The target was a TonB C-terminal domain-containing protein. Its binding site combined the charged end of the chain with nearby hydrophobic side chains and an acidic loop.

Target sequence: MRPHPLRRSHLLWTSSLLACAVLLGCSPSPRAPAPPPASLPAPTAPEARPVDPGVPVPVDARARSWDDYRLRAARRIVAANAGGIYLDTPPDVLLAIPVLAIDLNADGSVRRIEVLRYPGQARETTQVAIEAVRRAAPFGSVAHLPRPWRITETFLFRDDRRFKPRTLD

Starting nanobody: QGQLVESGGGLVQPGGSLRLSCADAGDTFSENPMAWYRQAPGKERELVARITRIGTPKYADFVKGRFTISRDNAKSTLYLQMNSLKPEDTAMYYCARIEYTPGTTRYWGQGTRVTVSA

Structure prediction before any mutation:
């Protein structure tokens, strides 16, 4: 089995997005006068106000349970694979539904990926899923969770070959 | 497996409200999306609302903000709050659990009847 081809690290010449520094008269960043009114009190769970995108959201340092861990891992997979995912409702007929088991080291790095189920068609989706998991690793420490240190994820592929982790559906 | 039991249906006047419940006695409720479907006499069963395992809802267009789907994973119970009911909402309402094993499979409850009449 050939592992995978090279990482294609195109040199990211990030187009630094252009600061608007080109013109002094850019509509500048004036201090916004008043912020909008705060949301009303007494939401059930804190109905989150939109978070300022420049402020990191605090993240609990470790998952509290395997259910919590699986949810966090699925979110990391989505975050690491933005061009290959969808978040809307899966269609009634899916292209492929591969299932992976991910064995973890104590620090949450991938020890091994096992394919629990190959799809009956579009078998390349299995490799897409494997690569998506590897892109998202490491997943955070599991040293505090009961053994075995292993999660399972099911990948709901559409005809456009984008997937949604079942954990988020 | 017939582990889904709906309740809360009944007769109500137009503009009234009902709250449907669906208890899942199985052990996979919290792992799966859930949905409410309805079937009026002579019509095909149609989706009313769907909710992901993590609580993200989606509604059919005809709902137009009148219904709210919710779930309580600790109690393995699905809900549908139906407000501003209209005669065309008269139908048998079914709870469904959606599983991906290995294709998409819907497991249905027995249904609860909702009748909206003057």
């Amino acid at each position: 089995m050939r592992p995978h081809p090279l990482r294609r690290s195109h040199l990211l010449w990030t187009s630094s997005l252009l600061a608007c520094a080109v013109l002094l008269g850019c509509s500048p960043s004036p201090r916004a006068p008043a912020p909008p009114p705060a949301s009303l009190p007494a939401p059930t769970a804190p109905e989150a106000r939109p978070v300022d995108p420049g402020v990191p959201v605090p993240v609990d340092a470790r998952a509290r349970s395997w259910d919590d861990y699986r949810l966090r891992a699925a979110r990391r997979i989505v975050a690491a694979n933005a061009g290959g995912i969808y978040l809307d409702t899966p269609p009634d007929v899916l292209l492929a539904i591969p299932v992976l088991a991910i064995d973890l080291n104590a620090d949450g790095s991938v020890r091994r990926i096992e394919v629990l189920r190959y799809p009956g068609q579009a078998r390349e989706t299995t490799q897409v899923a494997i690569e998506a998991v590897r892109r998202a690793a490491p997943f955070g420490s599991v040293a505090h969770l009961p053994r075995p240190w292993r999660i399972t994820e099911t990948f709901l592929f559409r005809d456009d070959r984008r997937f949604k982790p079942r954990t988020l559906d | 497996q017939g582990q889904l039991v709906e309740s809360g249906g009944g007769l109500v006047q137009p503009g009234g409200s009902l709250r449907l419940s669906c208890a899942d006695a199985g052990d996979t409720f919290s792992e799966n999306p859930m949905a409410w479907y309805r079937q009026a006499p002579g019509k095909e069963r149609e989706l009313v609302a769907r909710i992901t395992r993590i609580g993200t809802p989606k509604y059919a267009d005809f709902v137009k903000g009148r219904f709210t789907i919710s779930r309580d994973n600790a109690k393995s119970t699905l809900y549908l709050q139906m407000n501003s009911l209209k005669p065309e909402d008269t139908a048998m309402y079914y709870c469904a659990r959606i599983e991906y094993t290995p294709g998409t499979t819907r497991y249905w409850g027995q249904g609860t009847r909702v009748t909206v009449s003057a």

Residues are numbered sequentially along each chain, not by an antibody scheme. All structures and outcomes here are computed predictions, untested by experiment.

The nanobody's binding loops, CDR1, CDR2 and CDR3, initially converged on the target's terminal residue, Asp169. Each step mutated the best design so far, the incumbent, and was judged against it.

The first step, R53A, removed a CDR2 arginine that lay against target Thr167 and Asp169 and hydrogen-bonded to the backbone of both. Predicted association was strongly disfavored relative to the incumbent. No reliable binding pose emerged, suggesting that the long side chain helped anchor the target's terminus.

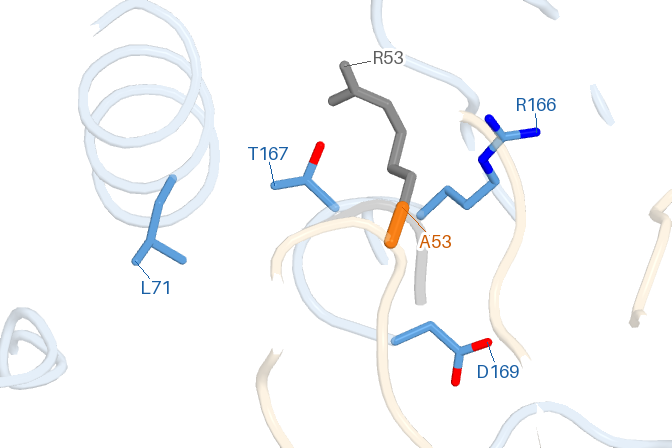
R53A beside target Leu71, Arg166, Thr167 and Asp169, with the old side chain gray, the new one orange and target residues blue. These views use one predicted model apiece and draw its polar contacts as dashes; the text follows the consensus of the predictions, so the two can differ.

T52Q/K58H/G103V altered Thr52, which rested on target Asp169; Lys58, salt-bridged to target Asp88; and Gly103, which grazed target Ile97. The verdict was likely much worse binding. In a shifted pose, Gln52 hydrogen-bonded to the target's Leu168 backbone, but His58 made no salt bridge and binder Arg53 lost its bond to Thr167. No single mutation could be blamed.

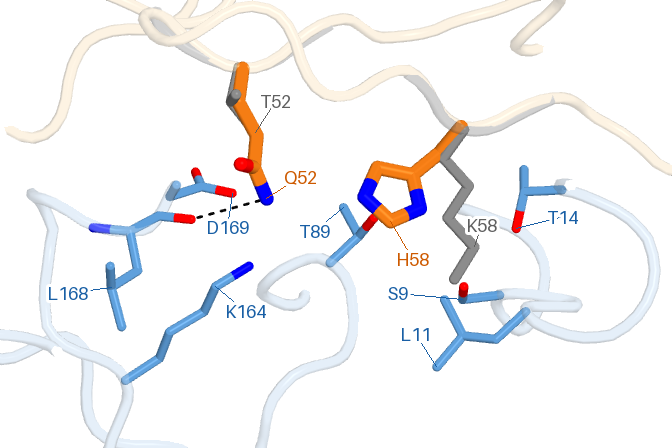
T52Q/K58H with target residues including Thr89, Leu168 and Asp169.

T28S/T104V changed Thr28 in CDR1, which had no persistent contact, and Thr104 in CDR3, which skimmed target Asp92 and Leu94. Modelled binding was better, and this became the incumbent. Val104 settled against both residues, while Ser28 stayed unengaged and a shift in pose cost binder Lys58 its salt bridge. Replacing a hydroxyl with a methyl plausibly suited the leucine, although neither mutation was tried alone.

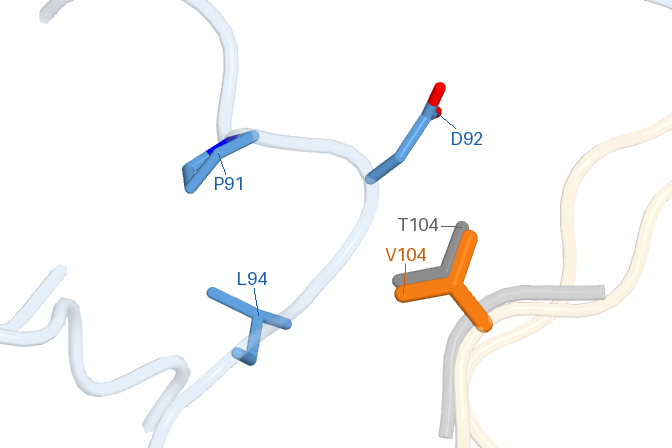
T104V beside target Pro91, Asp92 and Leu94.

T52I/Y100L replaced two partners of target Asp169: Thr52, which packed against it, and CDR3's Tyr100, which hydrogen-bonded to it while touching target Leu94, Leu156 and Arg166. According to the prediction, the binder became far worse at holding the target. It could not be placed with confidence. Losing the ring and both hydroxyls may have undermined the center of the interface.

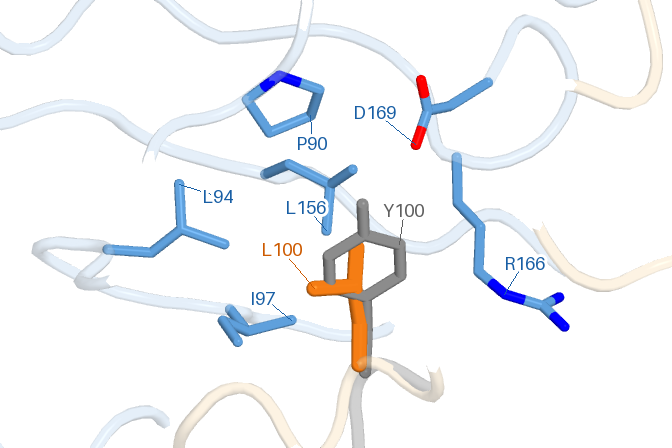
Y100L laid onto the earlier pose, with target residues including Leu94, Leu156, Arg166 and Asp169.

G55S/P102E/V104P involved the unengaged Gly55 of CDR2, Pro102 at the edge of target Ile97 and Arg117, and Val104 on target Asp92 and Leu94. The computed call was greatly weakened binding. Glu102 gained a salt bridge to Arg117 and hydrogen bonds to the target backbone, yet Pro104 only brushed target Val93. Lost valine packing, or proline's constraint on the loop, may have outweighed those gains.

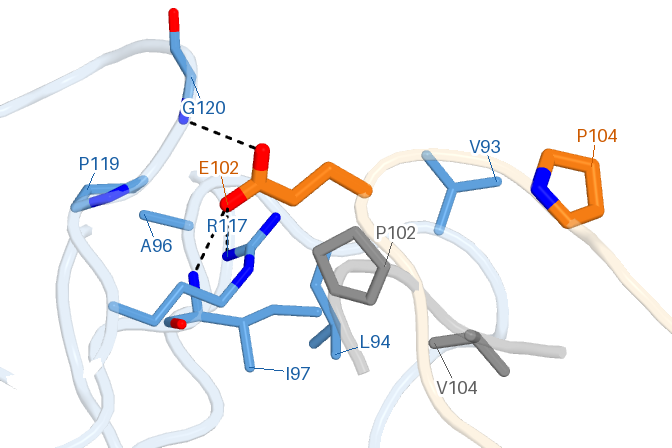
P102E/V104P with target residues including Val93, Leu94, Ile97 and Arg117.

P33S exchanged the CDR1 proline that sat against target Asp169. Association was predicted to be heavily disfavored. Ser33 hydrogen-bonded to that aspartate, but the pose moved and binder Ile54 left target Leu168. The proline's rigidity was perhaps worth more than an added polar bond.

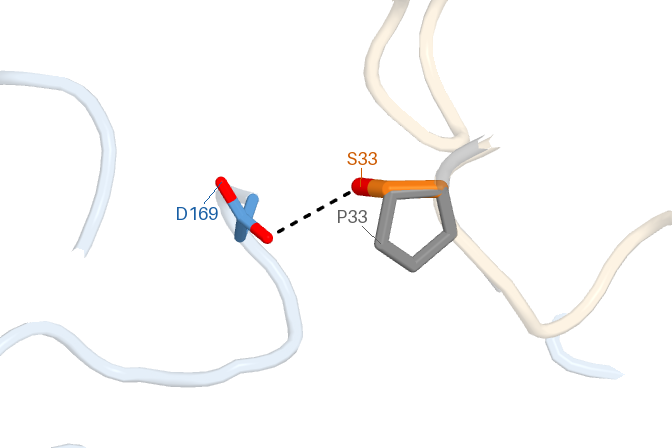
P33S beside target Asp169.

P33S/I54F/V104T changed a packing residue in each loop: Pro33 on target Asp169, Ile54 on Leu71 and Leu168, and Val104 on Asp92 and Leu94. In short, much worse binding was expected. In a different pose, Ser33 bonded to the Asp169 backbone, Phe54 kept only Leu71, and Thr104 had no stable partner. Reduced packing was a plausible cause, but P33S had been costly alone, so the phenylalanine's effect remained unclear.

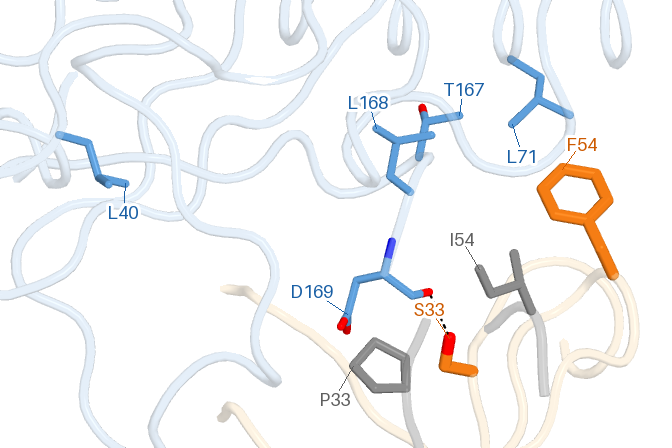
P33S/I54F with target residues including Leu71, Leu168 and Asp169.

E31Y replaced a CDR1 glutamate that, in the incumbent, lay near the like charge of target Asp67, paired with Arg70 and made a backbone hydrogen bond to Arg166. Under this mutation, modelled binding was worse. The binder took another pose, and Tyr31 retained only the backbone bond. The glutamate's attraction to arginine may have outweighed its repulsion from aspartate.

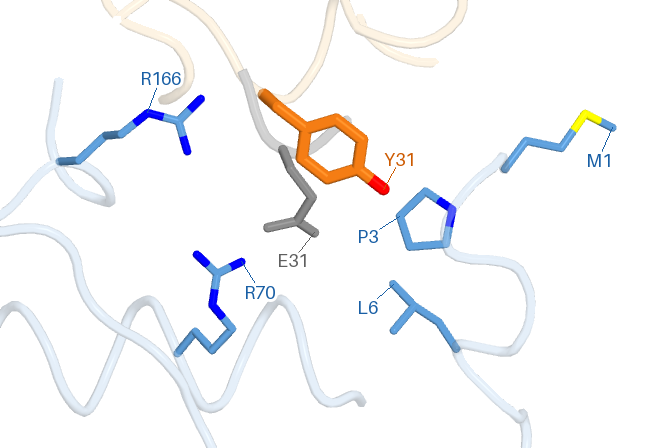
E31Y with target residues including Arg70 and Arg166.

E31W/Y100M removed the same glutamate along with the tyrosine spanning target Leu94, Leu156, Arg166 and Asp169. The prediction was a far poorer hold on the target. In the rearranged complex, Trp31 kept the backbone bond, while Met100 touched target Pro90 and Leu156 without bonding to Asp169. This again suggested a role for the tyrosine, without isolating it.

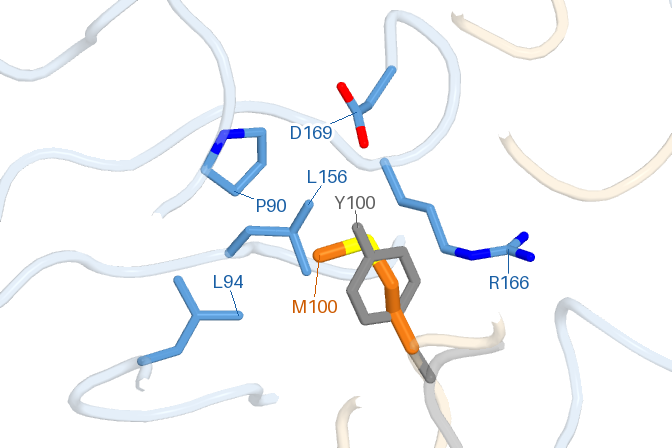
Y100M among target Pro90, Leu94, Leu156, Arg166 and Asp169.

T52E/P57N altered CDR2 at Thr52, against target Asp169, and Pro57, which had no lasting contact. Computed binding was sharply weakened. Asn57 remained unengaged; Glu52 formed a salt bridge with target Lys164 but brought its negative charge close to Asp169. Repulsion or crowding could have explained the accompanying shift in pose.

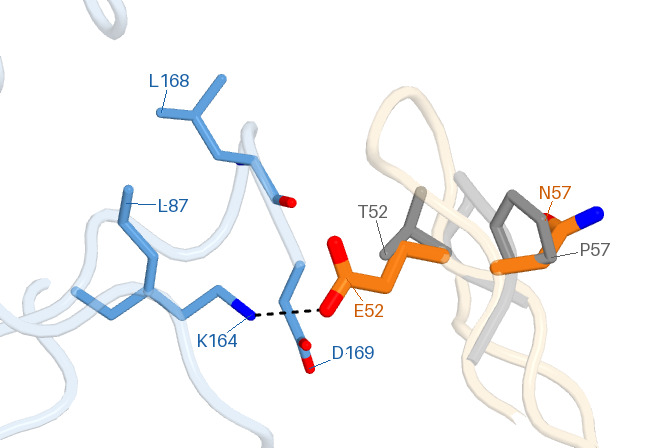
T52E/P57N with target Leu87, Lys164, Leu168 and Asp169.

R106Y replaced the CDR3 arginine salt-bridged to target Asp92. Predicted association was favored over the incumbent, and the mutation was kept. In a different pose, Tyr106 both hydrogen-bonded to Asp92 and packed against it. An exposed salt bridge competes with water, so a ring offering surface contact as well as a polar bond may have served better.

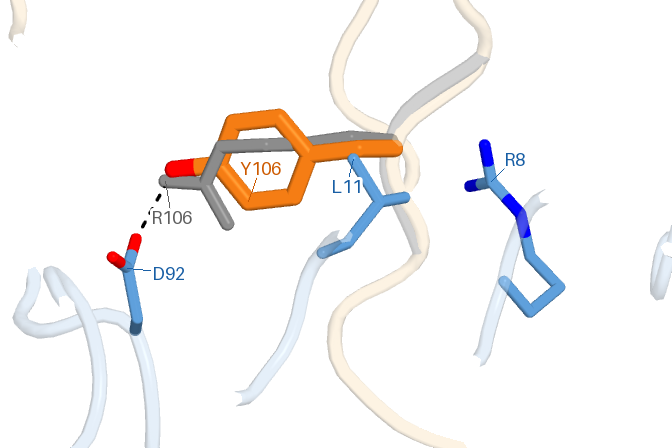
R106Y with target Arg8, Leu11 and Asp92.

T52N put an amide in place of the threonine resting on target Asp169. The likely result was worse binding than the new incumbent's. Asn52 preserved that contact and added a hydrogen bond to the target's Leu168 backbone, but the pose changed. These contacts alone did not explain the loss.

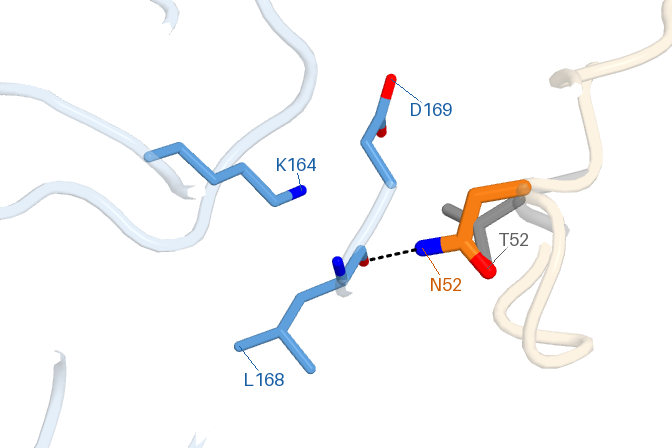
T52N beside target Lys164, Leu168 and Asp169.

T52K gave the same neighbor of Asp169 a positive charge. Modelled binding was far worse. Lys52 bonded to the target's Leu168 backbone but approached the like charge of Lys164, and binder Arg53 lost its hydrogen bonds to Thr167 and Asp169. Since every replacement at position 52 had been larger than threonine, limited room was a more general explanation than charge.

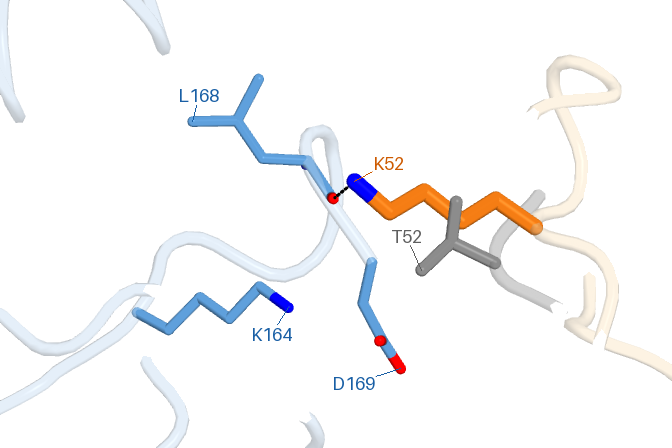
T52K beside target Lys164, Leu168 and Asp169.

G55S/P102E/G103M changed the unengaged Gly55 and two CDR3 residues: Pro102, which grazed target Ile97 and Arg117, and Gly103, which grazed Ile97. According to the prediction, the binder held the target better, and all three mutations were carried forward. The new residues made no closer contacts, but the pose shifted and binder Thr101 gained a backbone hydrogen bond to Arg117, suggesting an indirect benefit through loop placement. The earlier loss with G55S/P102E had therefore probably depended on the accompanying residues at 103 and 104.

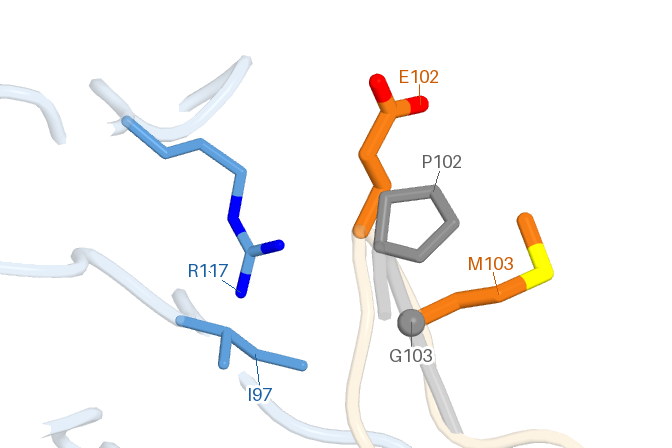
P102E/G103M beside target Ile97 and Arg117.

R50S/R53E removed two CDR2 arginines. Arg50 touched target Thr89 and salt-bridged to Asp169, while Arg53 held Thr167 and Asp169 despite now lying near target Arg166. The computed call was severely weakened binding. No dependable pose was found, plausibly because a positive patch facing the acidic terminus had turned negative.

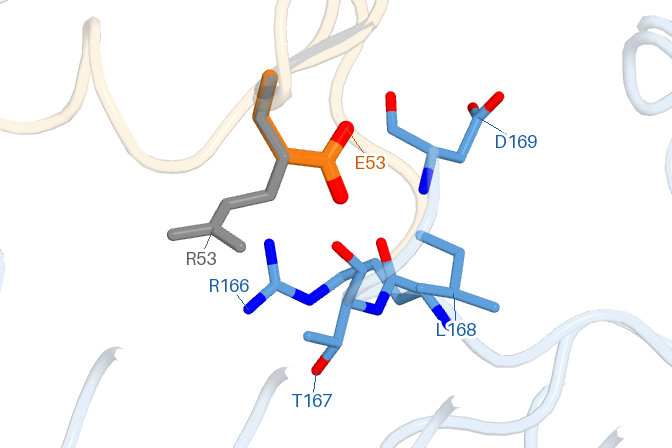
R53E laid onto the earlier pose, beside target Arg166, Thr167, Leu168 and Asp169.

D27L/R50K changed CDR1's Asp27, which lacked a steady partner, and Arg50, on target Thr89 and Asp169. Predicted association was strongly disfavored. Leu27 stayed unengaged and Lys50 kept the salt bridge, but the Thr89 contact disappeared, as did binder Arg53's hydrogen bonds to the terminus. Arginine's shape may have mattered beyond its charge, though D27L could have contributed.

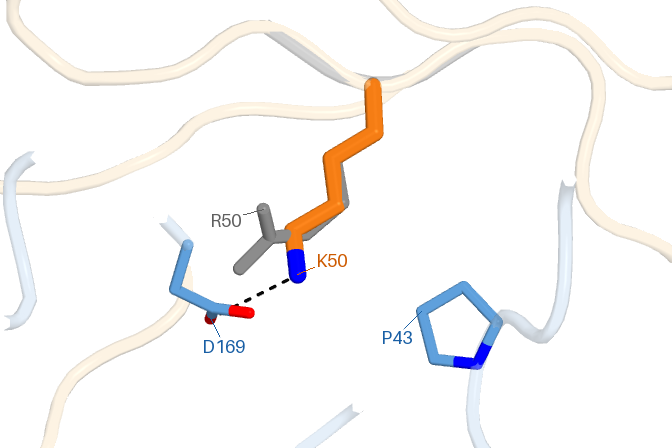
R50K with target Pro43 and Asp169.

The best design overall carried T28S/G55S/P102E/G103M/T104V/R106Y. It was predicted to bind far better than the starting nanobody, through a confidently modelled interface in which binder Lys58 again paired with target Asp88.

Final sequence: QGQLVESGGGLVQPGGSLRLSCADAGDSFSENPMAWYRQAPGKERELVARITRISTPKYADFVKGRFTISRDNAKSTLYLQMNSLKPEDTAMYYCARIEYTEMVTYYWGQGTRVTVSA

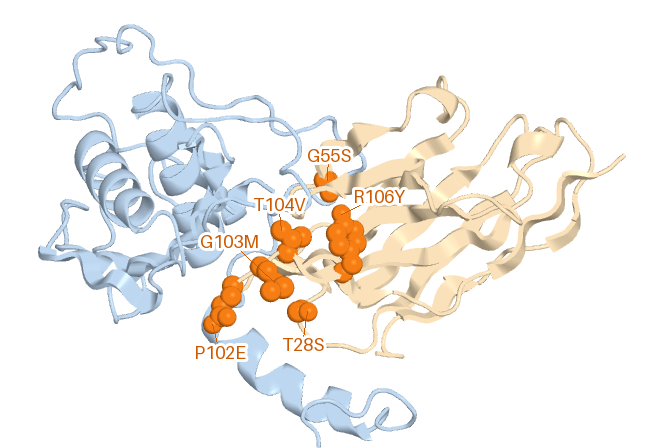
The final complex, with the target pale blue, the binder pale orange and side chains that differ from the start as orange spheres.

The predictions favored a binder that preserved its close fit around target Asp169: arginines at 50 and 53, a rigid proline at 33, a compact threonine at 52, and a tyrosine at 100 that also reached the neighboring leucines. Single mutations supported the choices at 33, 52 and 53, whereas evidence for 50 and 100 came from combinations. Around this core, the favored binder kept acidic Glu31 near target arginines and aliphatic Ile54 against target Leu71 and Leu168.

Every predicted gain included a change in CDR3. The preferred loop offered a small hydrophobic side chain at 104 to target Leu94, a tyrosine at 106 to Asp92, and a backbone hydrogen bond to Arg117. The predictions argued against enlarging position 52, placing negative charge beside Asp169, or giving up valine's packing at 104. A new hydrogen bond or salt bridge did not pay when the existing contacts with the target's terminus were disturbed.